# Substitutions in a minibinder against a Bacilli protein-tyrosine-phosphatase

The target is a protein-tyrosine-phosphatase from Bacilli.

Target sequence: MTHVLFVCLGNICRSPMAEAVFRHMVASEGMSSQISIDSAGIGGWHAGEPPHSGTRKVLSGKGIAHESLKARQITQDDFSTFDYIVCMDEENLAALKRMAPPGVHVHRLMDFAAHLPERDVEDPYYTGRFEYVYQLVEAGCRGLLEEIKKSESPAR

Starting binder sequence: QREEEERRERMKEDFPLLKALYRKLMKKGPDEIIREYMRKDLQYFADYFKENGDEELYRETLRMMEAL

A model of the two together, with the target as the first chain:
Amino acid sequence: MTHVLFVCLGNICRSPMAEAVFRHMVASEGMSSQISIDSAGIGGWHAGEPPHSGTRKVLSGKGIAHESLKARQITQDDFSTFDYIVCMDEENLAALKRMAPPGVHVHRLMDFAAHLPERDVEDPYYTGRFEYVYQLVEAGCRGLLEEIKKSESPAR
Amino acid sequence: QREEEERRERMKEDFPLLKALYRKLMKKGPDEIIREYMRKDLQYFADYFKENGDEELYRETLRMMEAL
């Protein structure tokens, strides 16, 4: 079982979108029994809230399930529980590196979509560009799934 | 009690994060939905600081709400 955690600032815009998109993608490839998926925020002030209305609108328009999603704050236990901790931008990465125990590797989502020029997934909380964020998230999630498949391949 | 003390500490750690987001929002000139979310978030912190006697942070949060 591979455990994946998506992280953004508040866990209402980007990371719940990534969780929902990735869960949908994993299920469509028949890998739901092999990959466990969650999301969390660096800040905790949205804990218990559903995703932002902009995120819900995009996901509904794509037919992607999101009704069970609720925000939570990241904990120290998350760094030992999850195999992939995947954040959205450089600010997230810096914050997580300050929190993480030595030896824990934190990824940026766009590292898995190197064919795109974007290094960060921007925060639509203040930009308003939820559909553009979806496009980046979908591309990063696709590359992440391919990376997980390579890591679980028989010995080469 | 211990959970409450941990939440208090994390609230004070979280406020600088919200302030950074607020500054980005104010540069962009937010639409009404974005403003509504920020107002709710600022109110959440204002209520917390008032209840915990953090008068300076309470007043700072109110000033941020006024400027939205």

All structures and all effects on binding described here are computational estimates rather than measurements.

## 1. K24Y

Binder K24, in helix 1, forms a salt bridge with target E91 and rests against target Y126. Compared with the starting design, the first baseline, the K24Y variant shows a large predicted loss of affinity. No reliable complex emerges, plausibly because an uncharged tyrosine cannot replace the ion pair.

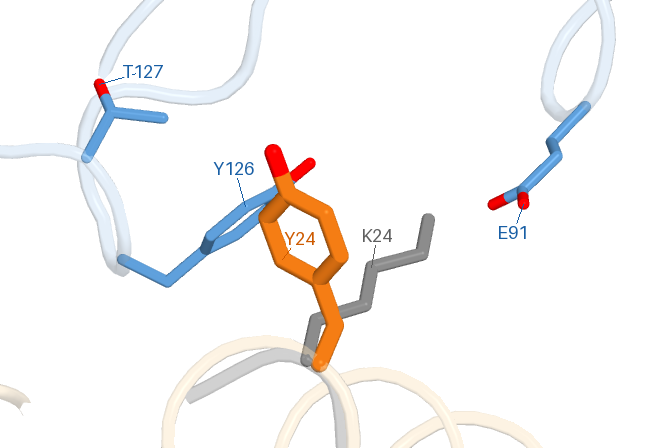
K24Y laid onto the baseline pose near target E91, Y126 and T127, with the old side chain gray, the new one orange and target residues blue. In every panel, a dashed line is a polar contact in that particular model; a bond that most other predictions lack is treated as absent in the text.

## 2. Y37L

Binder Y37, in helix 2, contacts target I12, H52 and Y125 and hydrogen-bonds to the S53 backbone, while its own backbone bonds to Y125. Y37L renders the binder far less potent in prediction, leaving its placement uncertain. Leucine probably lacks the reach and the hydroxyl this site needs.

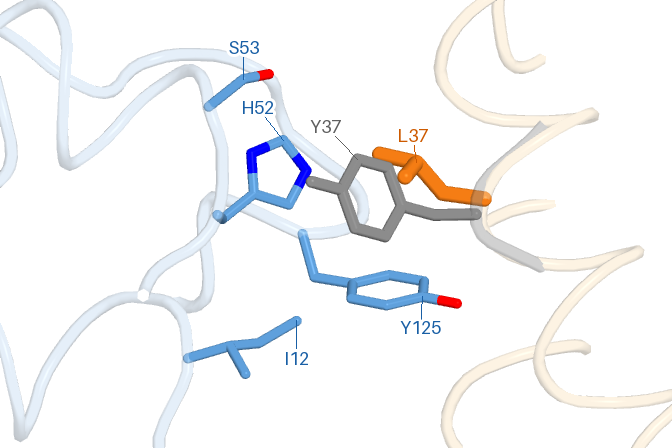
Y37L laid onto the baseline pose near target I12, H52, S53 and Y125.

## 3. L17F

Binder L17, in helix 1, sits against target L9, I42 and W45. With L17F, binding is expected to decrease relative to the baseline. Phenylalanine keeps the same partners, but binder I34 loses contact with target Y125, suggesting that the larger ring shifts the fit. L17 stays.

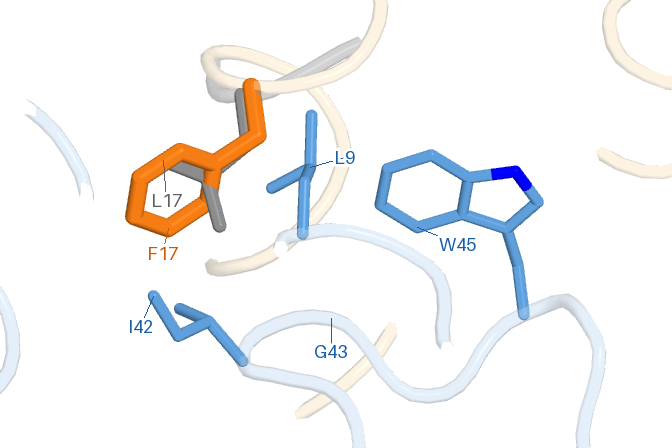
L17F beside target L9, I42, G43 and W45.

## 4. L18A, M38N, K40R

Binder L18 touches target W45, M38 meets target Y125 through packing and a backbone hydrogen bond, and K40 pairs with target E49. The L18A/M38N/K40R form is predicted to grip the target much less tightly and has no dependable pose. Arginine preserves the charge, so lost nonpolar surface at 18 and 38 is a likelier, though unisolated, cause.

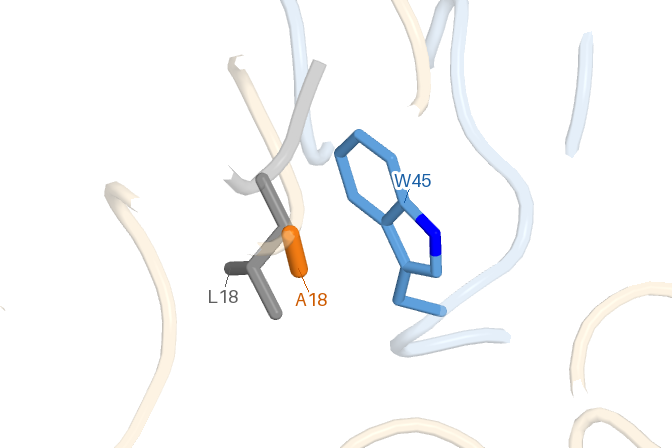
L18A beside target W45.

## 5. L25R

Binder L25, in helix 1, only grazes target Y125 and Y126. The binder with L25R is expected to bind far less avidly than the baseline. No convincing complex forms, perhaps because a bulky charged group is poorly accommodated so near the tyrosines.

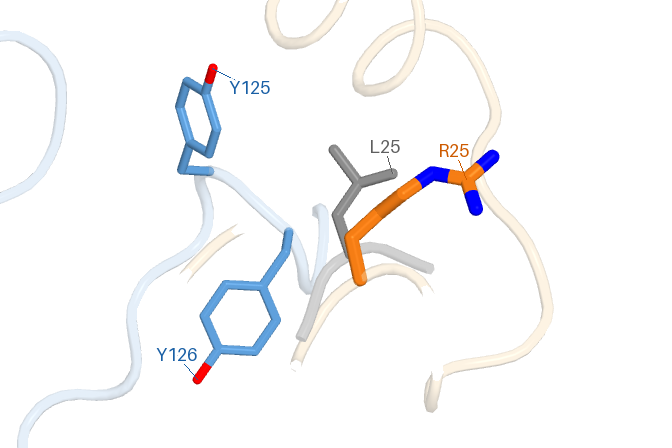
L25R beside target Y125 and Y126.

## 6. R10Y, L18Y, L21A

In helix 1, binder R10 hydrogen-bonds to target Q73, L18 touches target W45, and L21 lies against target L9, Y125 and Y126. The predicted effect of R10Y, L18Y and L21A is to weaken binding greatly. The pose is unresolved; alanine may leave a cavity at 21, although any of the substitutions could contribute.

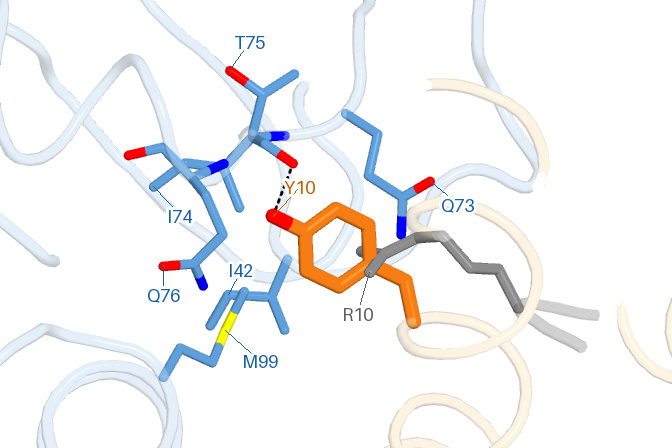
R10Y near target I42, Q73 and neighboring residues.

## 7. F45V

Binder F45, in helix 2, packs against target W45. Compared with the baseline, the F45V variant shows a steep predicted loss of affinity and cannot be placed reliably. A short, branched valine probably covers the indole poorly, and it also favors helices less.

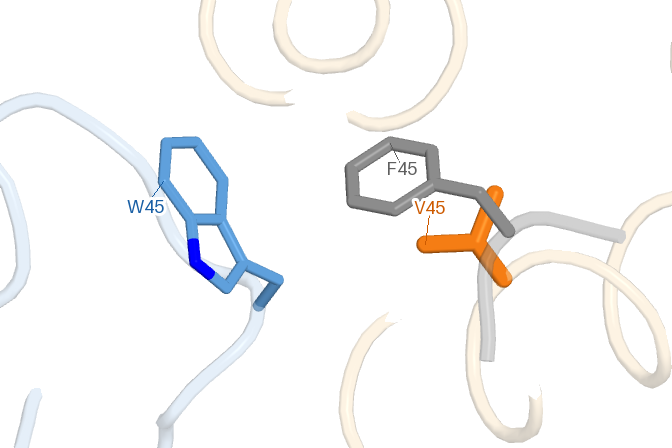
Binder F45V beside target W45.

## 8. L21M

Binder L21 bridges target L9 and the Y125–Y126 pair. L21M renders the modelled binder far less potent, with no trustworthy pose. Since methionine is also nonpolar and similar in size, the site appears to depend on leucine's particular shape.

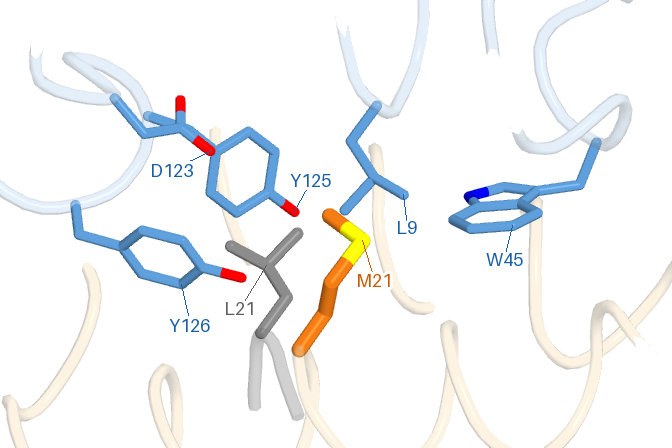
L21M among target L9, W45, D123, Y125 and Y126.

## 9. D14N, Y37W, Y44F

Binder D14 touches target G43 and W45 and hydrogen-bonds to Q73 and the G44 backbone. Binder Y37 occupies the site by target H52, and binder Y44 leans on target W45. With D14N, Y37W and Y44F, binding is expected to fall far below the baseline. No pose is well supported. The lost charge at 14 or added bulk at 37 may matter, but the effects cannot be separated.

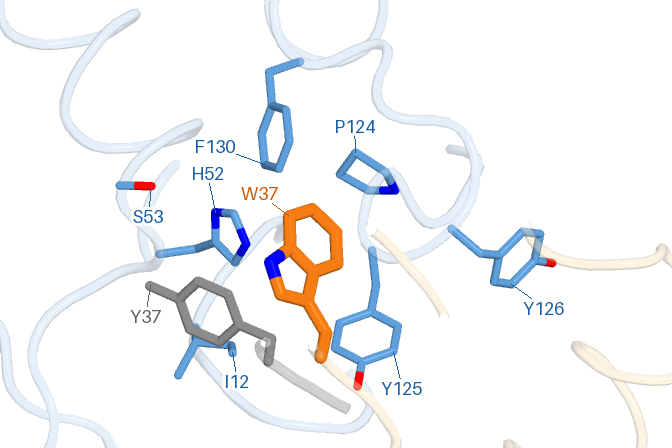
Y37W near target I12, H52, S53, Y125 and F130.

## 10. K28H

Binder K28, at the end of helix 1, rests on target Y126. The K28H form is predicted to grip the target more tightly and becomes the baseline. Histidine hydrogen-bonds to the Y126 backbone and contacts both Y126 and T127, while binder L25 settles against target Y125 and Y126. A compact ring that both packs and hydrogen-bonds likely suits this loop better than a flexible lysine.

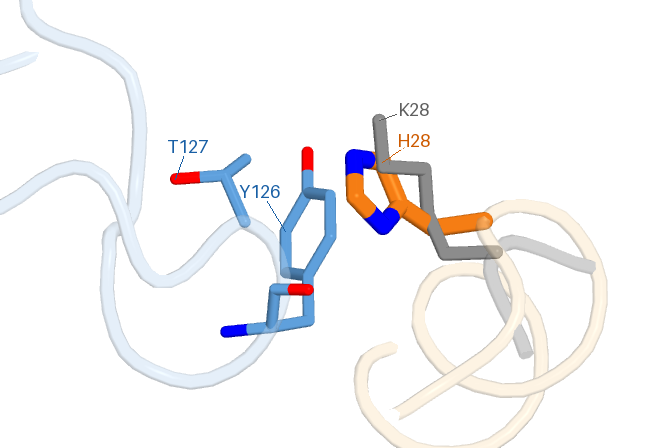
K28H beside target Y126 and T127.

## 11. L25F

Binder L25 now contacts both target Y125 and Y126. The binder with L25F should, by prediction, bind less avidly than the baseline. Phenylalanine retains only Y126, and a salt bridge gained between binder K40 and target E49 does not compensate. The rigid ring probably fits the tyrosine pair less well, and L25 stays.

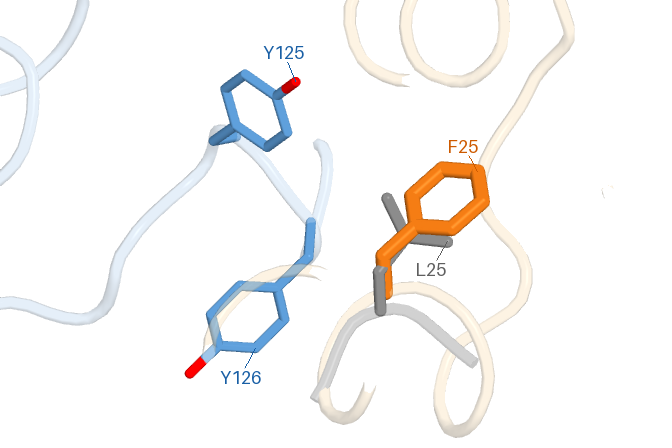
L25F beside target Y125 and Y126.

## 12. D14G, K24L, Y37V

Binder D14 hydrogen-bonds to target G44 and Q73, K24 pairs with target E91, and Y37 reaches target H52, S53 and Y125. The computed effect of D14G, K24L and Y37V is to weaken binding severely. The binder finds no clear position, consistent with removing polar anchors from separate parts of the interface at once.

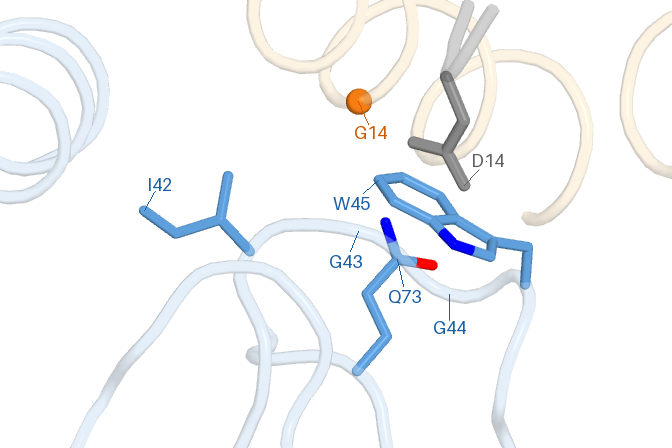
D14G near target G43, G44, W45 and Q73.

## 13. R10N, D14S, L21I

Binder R10 and D14 both bond to target Q73, D14 also holds the G44 backbone, and binder L21 meets target L9, Y125 and Y126. Against the baseline, the R10N/D14S/L21I variant shows a large predicted loss of affinity, without a credible pose. Shorter polar side chains may fall short of their partners, and isoleucine may misfit at 21; neither explanation is tested alone.

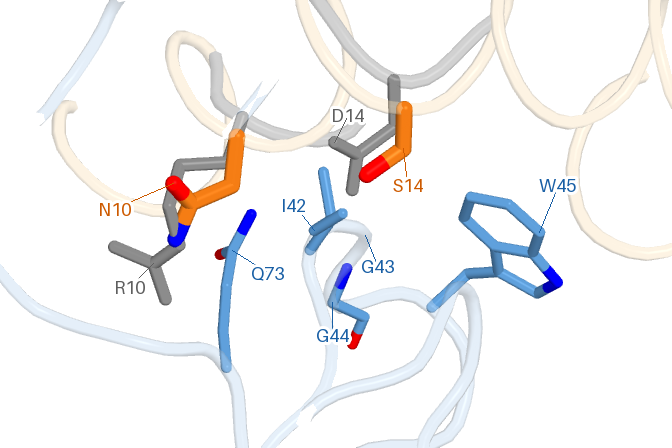
D14S and R10N laid onto the baseline pose near target G43, G44, W45 and Q73.

## 14. L25M, I34L, M65L

Binder L25 contacts target Y125 and Y126, I34 in helix 2 contacts Y126, and M65 in helix 3 has no persistent target partner. Together, L25M, I34L and M65L render the binder more potent in prediction, and all enter the baseline.

M25 keeps both tyrosines, L34 adds target G128, and L65 remains off the interface. The salt bridge from binder K40 to target E49 is gained, whereas binder R10 and D14 lose their hydrogen bonds to target Q73 and binder L17 loses target I42. A better fit around the tyrosine loop may outweigh these losses, but no single substitution can be credited.

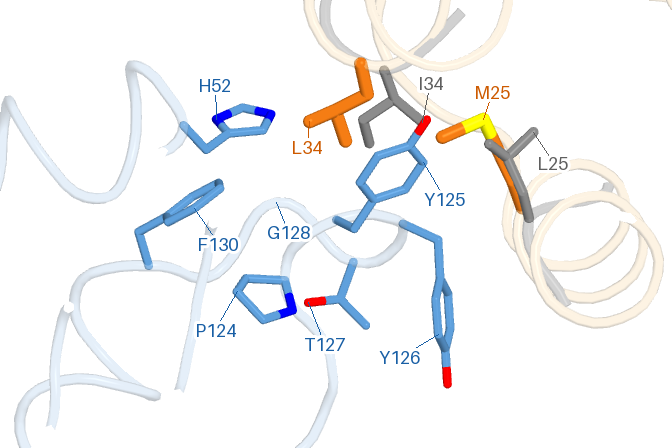
I34L and L25M near target Y125, Y126, T127 and G128.

## 15. K24I, Y37L, Y44L

Binder K24 pairs with target E91, Y37 contacts target I12, H52, S53 and Y125, and Y44 touches target W45. With K24I, Y37L and Y44L, binding is expected to drop far below the baseline. The complex is poorly defined. Y37L had this effect alone in variant 2 and may suffice to explain it here.

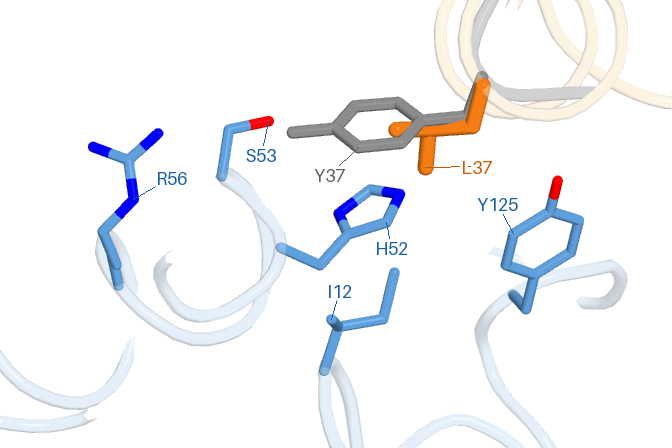
Y37L laid onto the baseline pose near target I12, H52, S53, R56 and Y125.

## 16. P16A, P30A, M64K

Binder P16 in helix 1 and M64 in helix 3 make no lasting target contact, and P30, in a loop, just brushes target Y126. The P16A/P30A/M64K form is predicted to grip the target more tightly and becomes the baseline. A30 still only brushes Y126, and the others remain uninvolved, so contacts do not explain the gain. Removing a proline from within helix 1 could stabilize the binder, but this is not isolated.

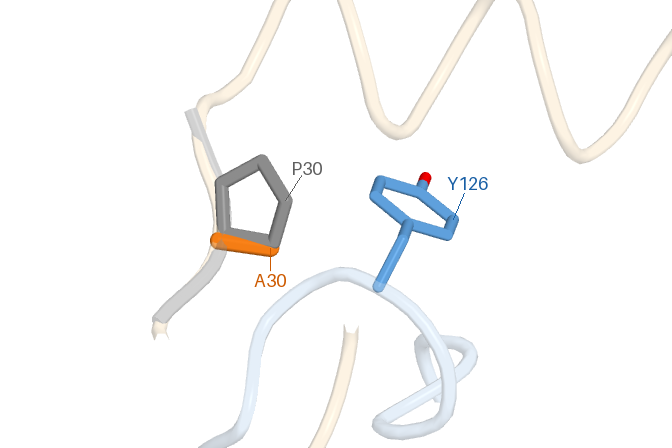
P30A near target Y126.

## 17. L34Q, D41N, F45N

In helix 2, binder L34 contacts target Y126 and G128, and binder F45 contacts target W45. Binder D41 hydrogen-bonds to target W45, H46 and Y125, despite lying near the like-charged E49. The binder with L34Q, D41N and F45N is expected to bind much less avidly than the baseline. It has no reliable pose, so any relief of repulsion seems outweighed by lost nonpolar packing or altered hydrogen bonding.

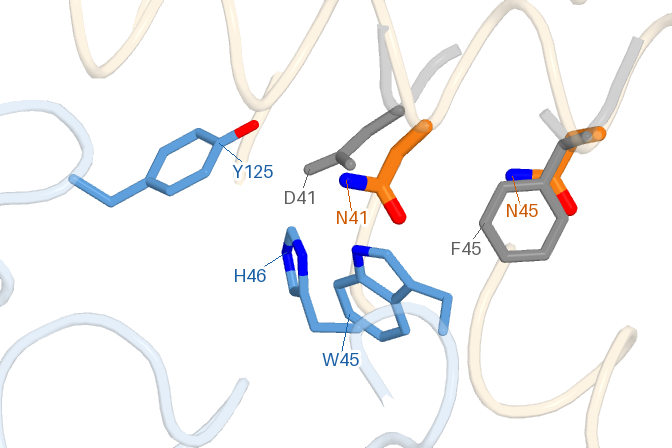
Binder D41N and F45N laid onto the baseline pose near target W45, H46 and Y125.

## 18. D14P, L21A, K24L

Binder D14 holds the target G44 backbone, L21 packs against target L9, Y125 and Y126, and K24 pairs with target E91. The predicted effect of D14P, L21A and K24L is to weaken binding sharply, leaving the pose in doubt. Proline may distort helix 1, while the other substitutions remove packing surface and a charge.

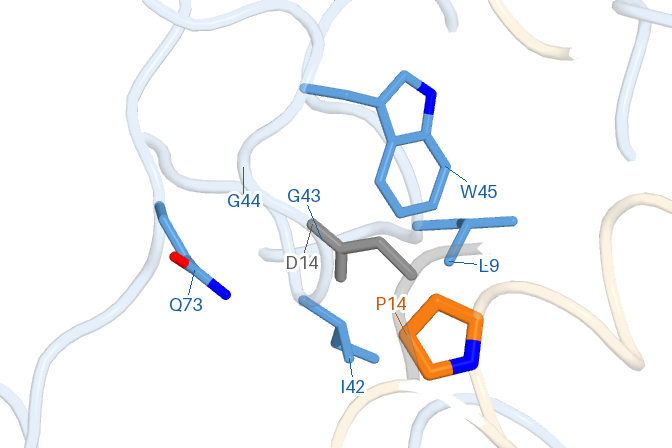
D14P near target I42, G43, G44 and W45.

## 19. Y44R

Binder Y44 lies against target W45. Compared with the baseline, the Y44R variant shows essentially no change in predicted affinity. Arginine still packs on W45, hydrogen-bonds to its backbone and forms a salt bridge with target E49, and binder D41 no longer sits close to E49. Desolvation and lost flexibility may offset these gains. Y44 is retained.

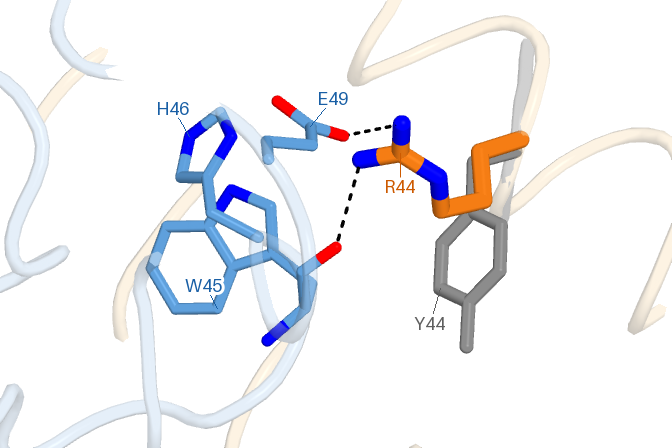
Y44R beside target W45, H46 and E49.

## Final design and target preferences

The best design is variant 16, which carries P16A, L25M, K28H, P30A, I34L, M64K and M65L. It has a confidently modelled interface and is predicted to bind far better than the starting design.

Final binder sequence: QREEEERRERMKEDFALLKALYRKMMKHGADEILREYMRKDLQYFADYFKENGDEELYRETLRKLEAL

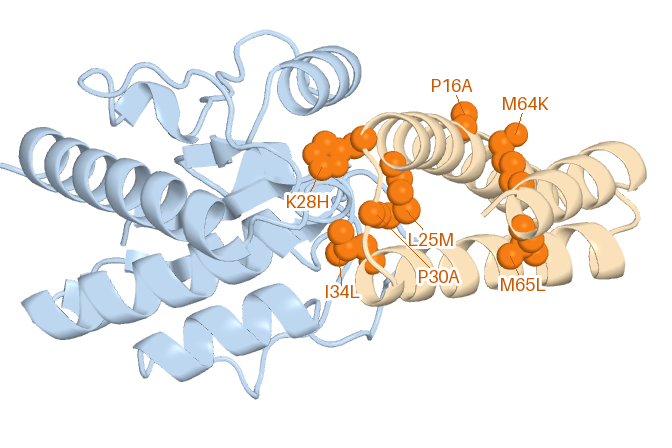
The final complex, with the target pale blue, the binder pale orange and side chains that differ from the start as orange spheres.

The predictions favor a binder that encloses two aromatic features of the target. Target W45 is surrounded by binder L17, L18, Y44 and F45, with D14 and D41 supplying hydrogen bonds to its loop. Target Y125 and Y126 are covered by binder L21, M25, L34 and M38, with histidine at 28 adding a bond to the target backbone. Binder Y37 reaches toward target H52 and S53, and binder K24 pairs with target E91.

Shape appears as important as hydrophobicity: the models prefer leucine at 17 and 21, a nonpolar, nonaromatic side chain at 25, tyrosine at 37 and phenylalanine at 45. The aspartates at 14 and 41 are worth keeping, although they are replaced only in combinations. Position 44 accepts tyrosine or arginine, and the hydrogen bonds to target Q73 seem dispensable. The predictions disfavor phenylalanine at 17 or 25, arginine at 25, smaller side chains at 37 or 45, and loss of the positive charge at 24.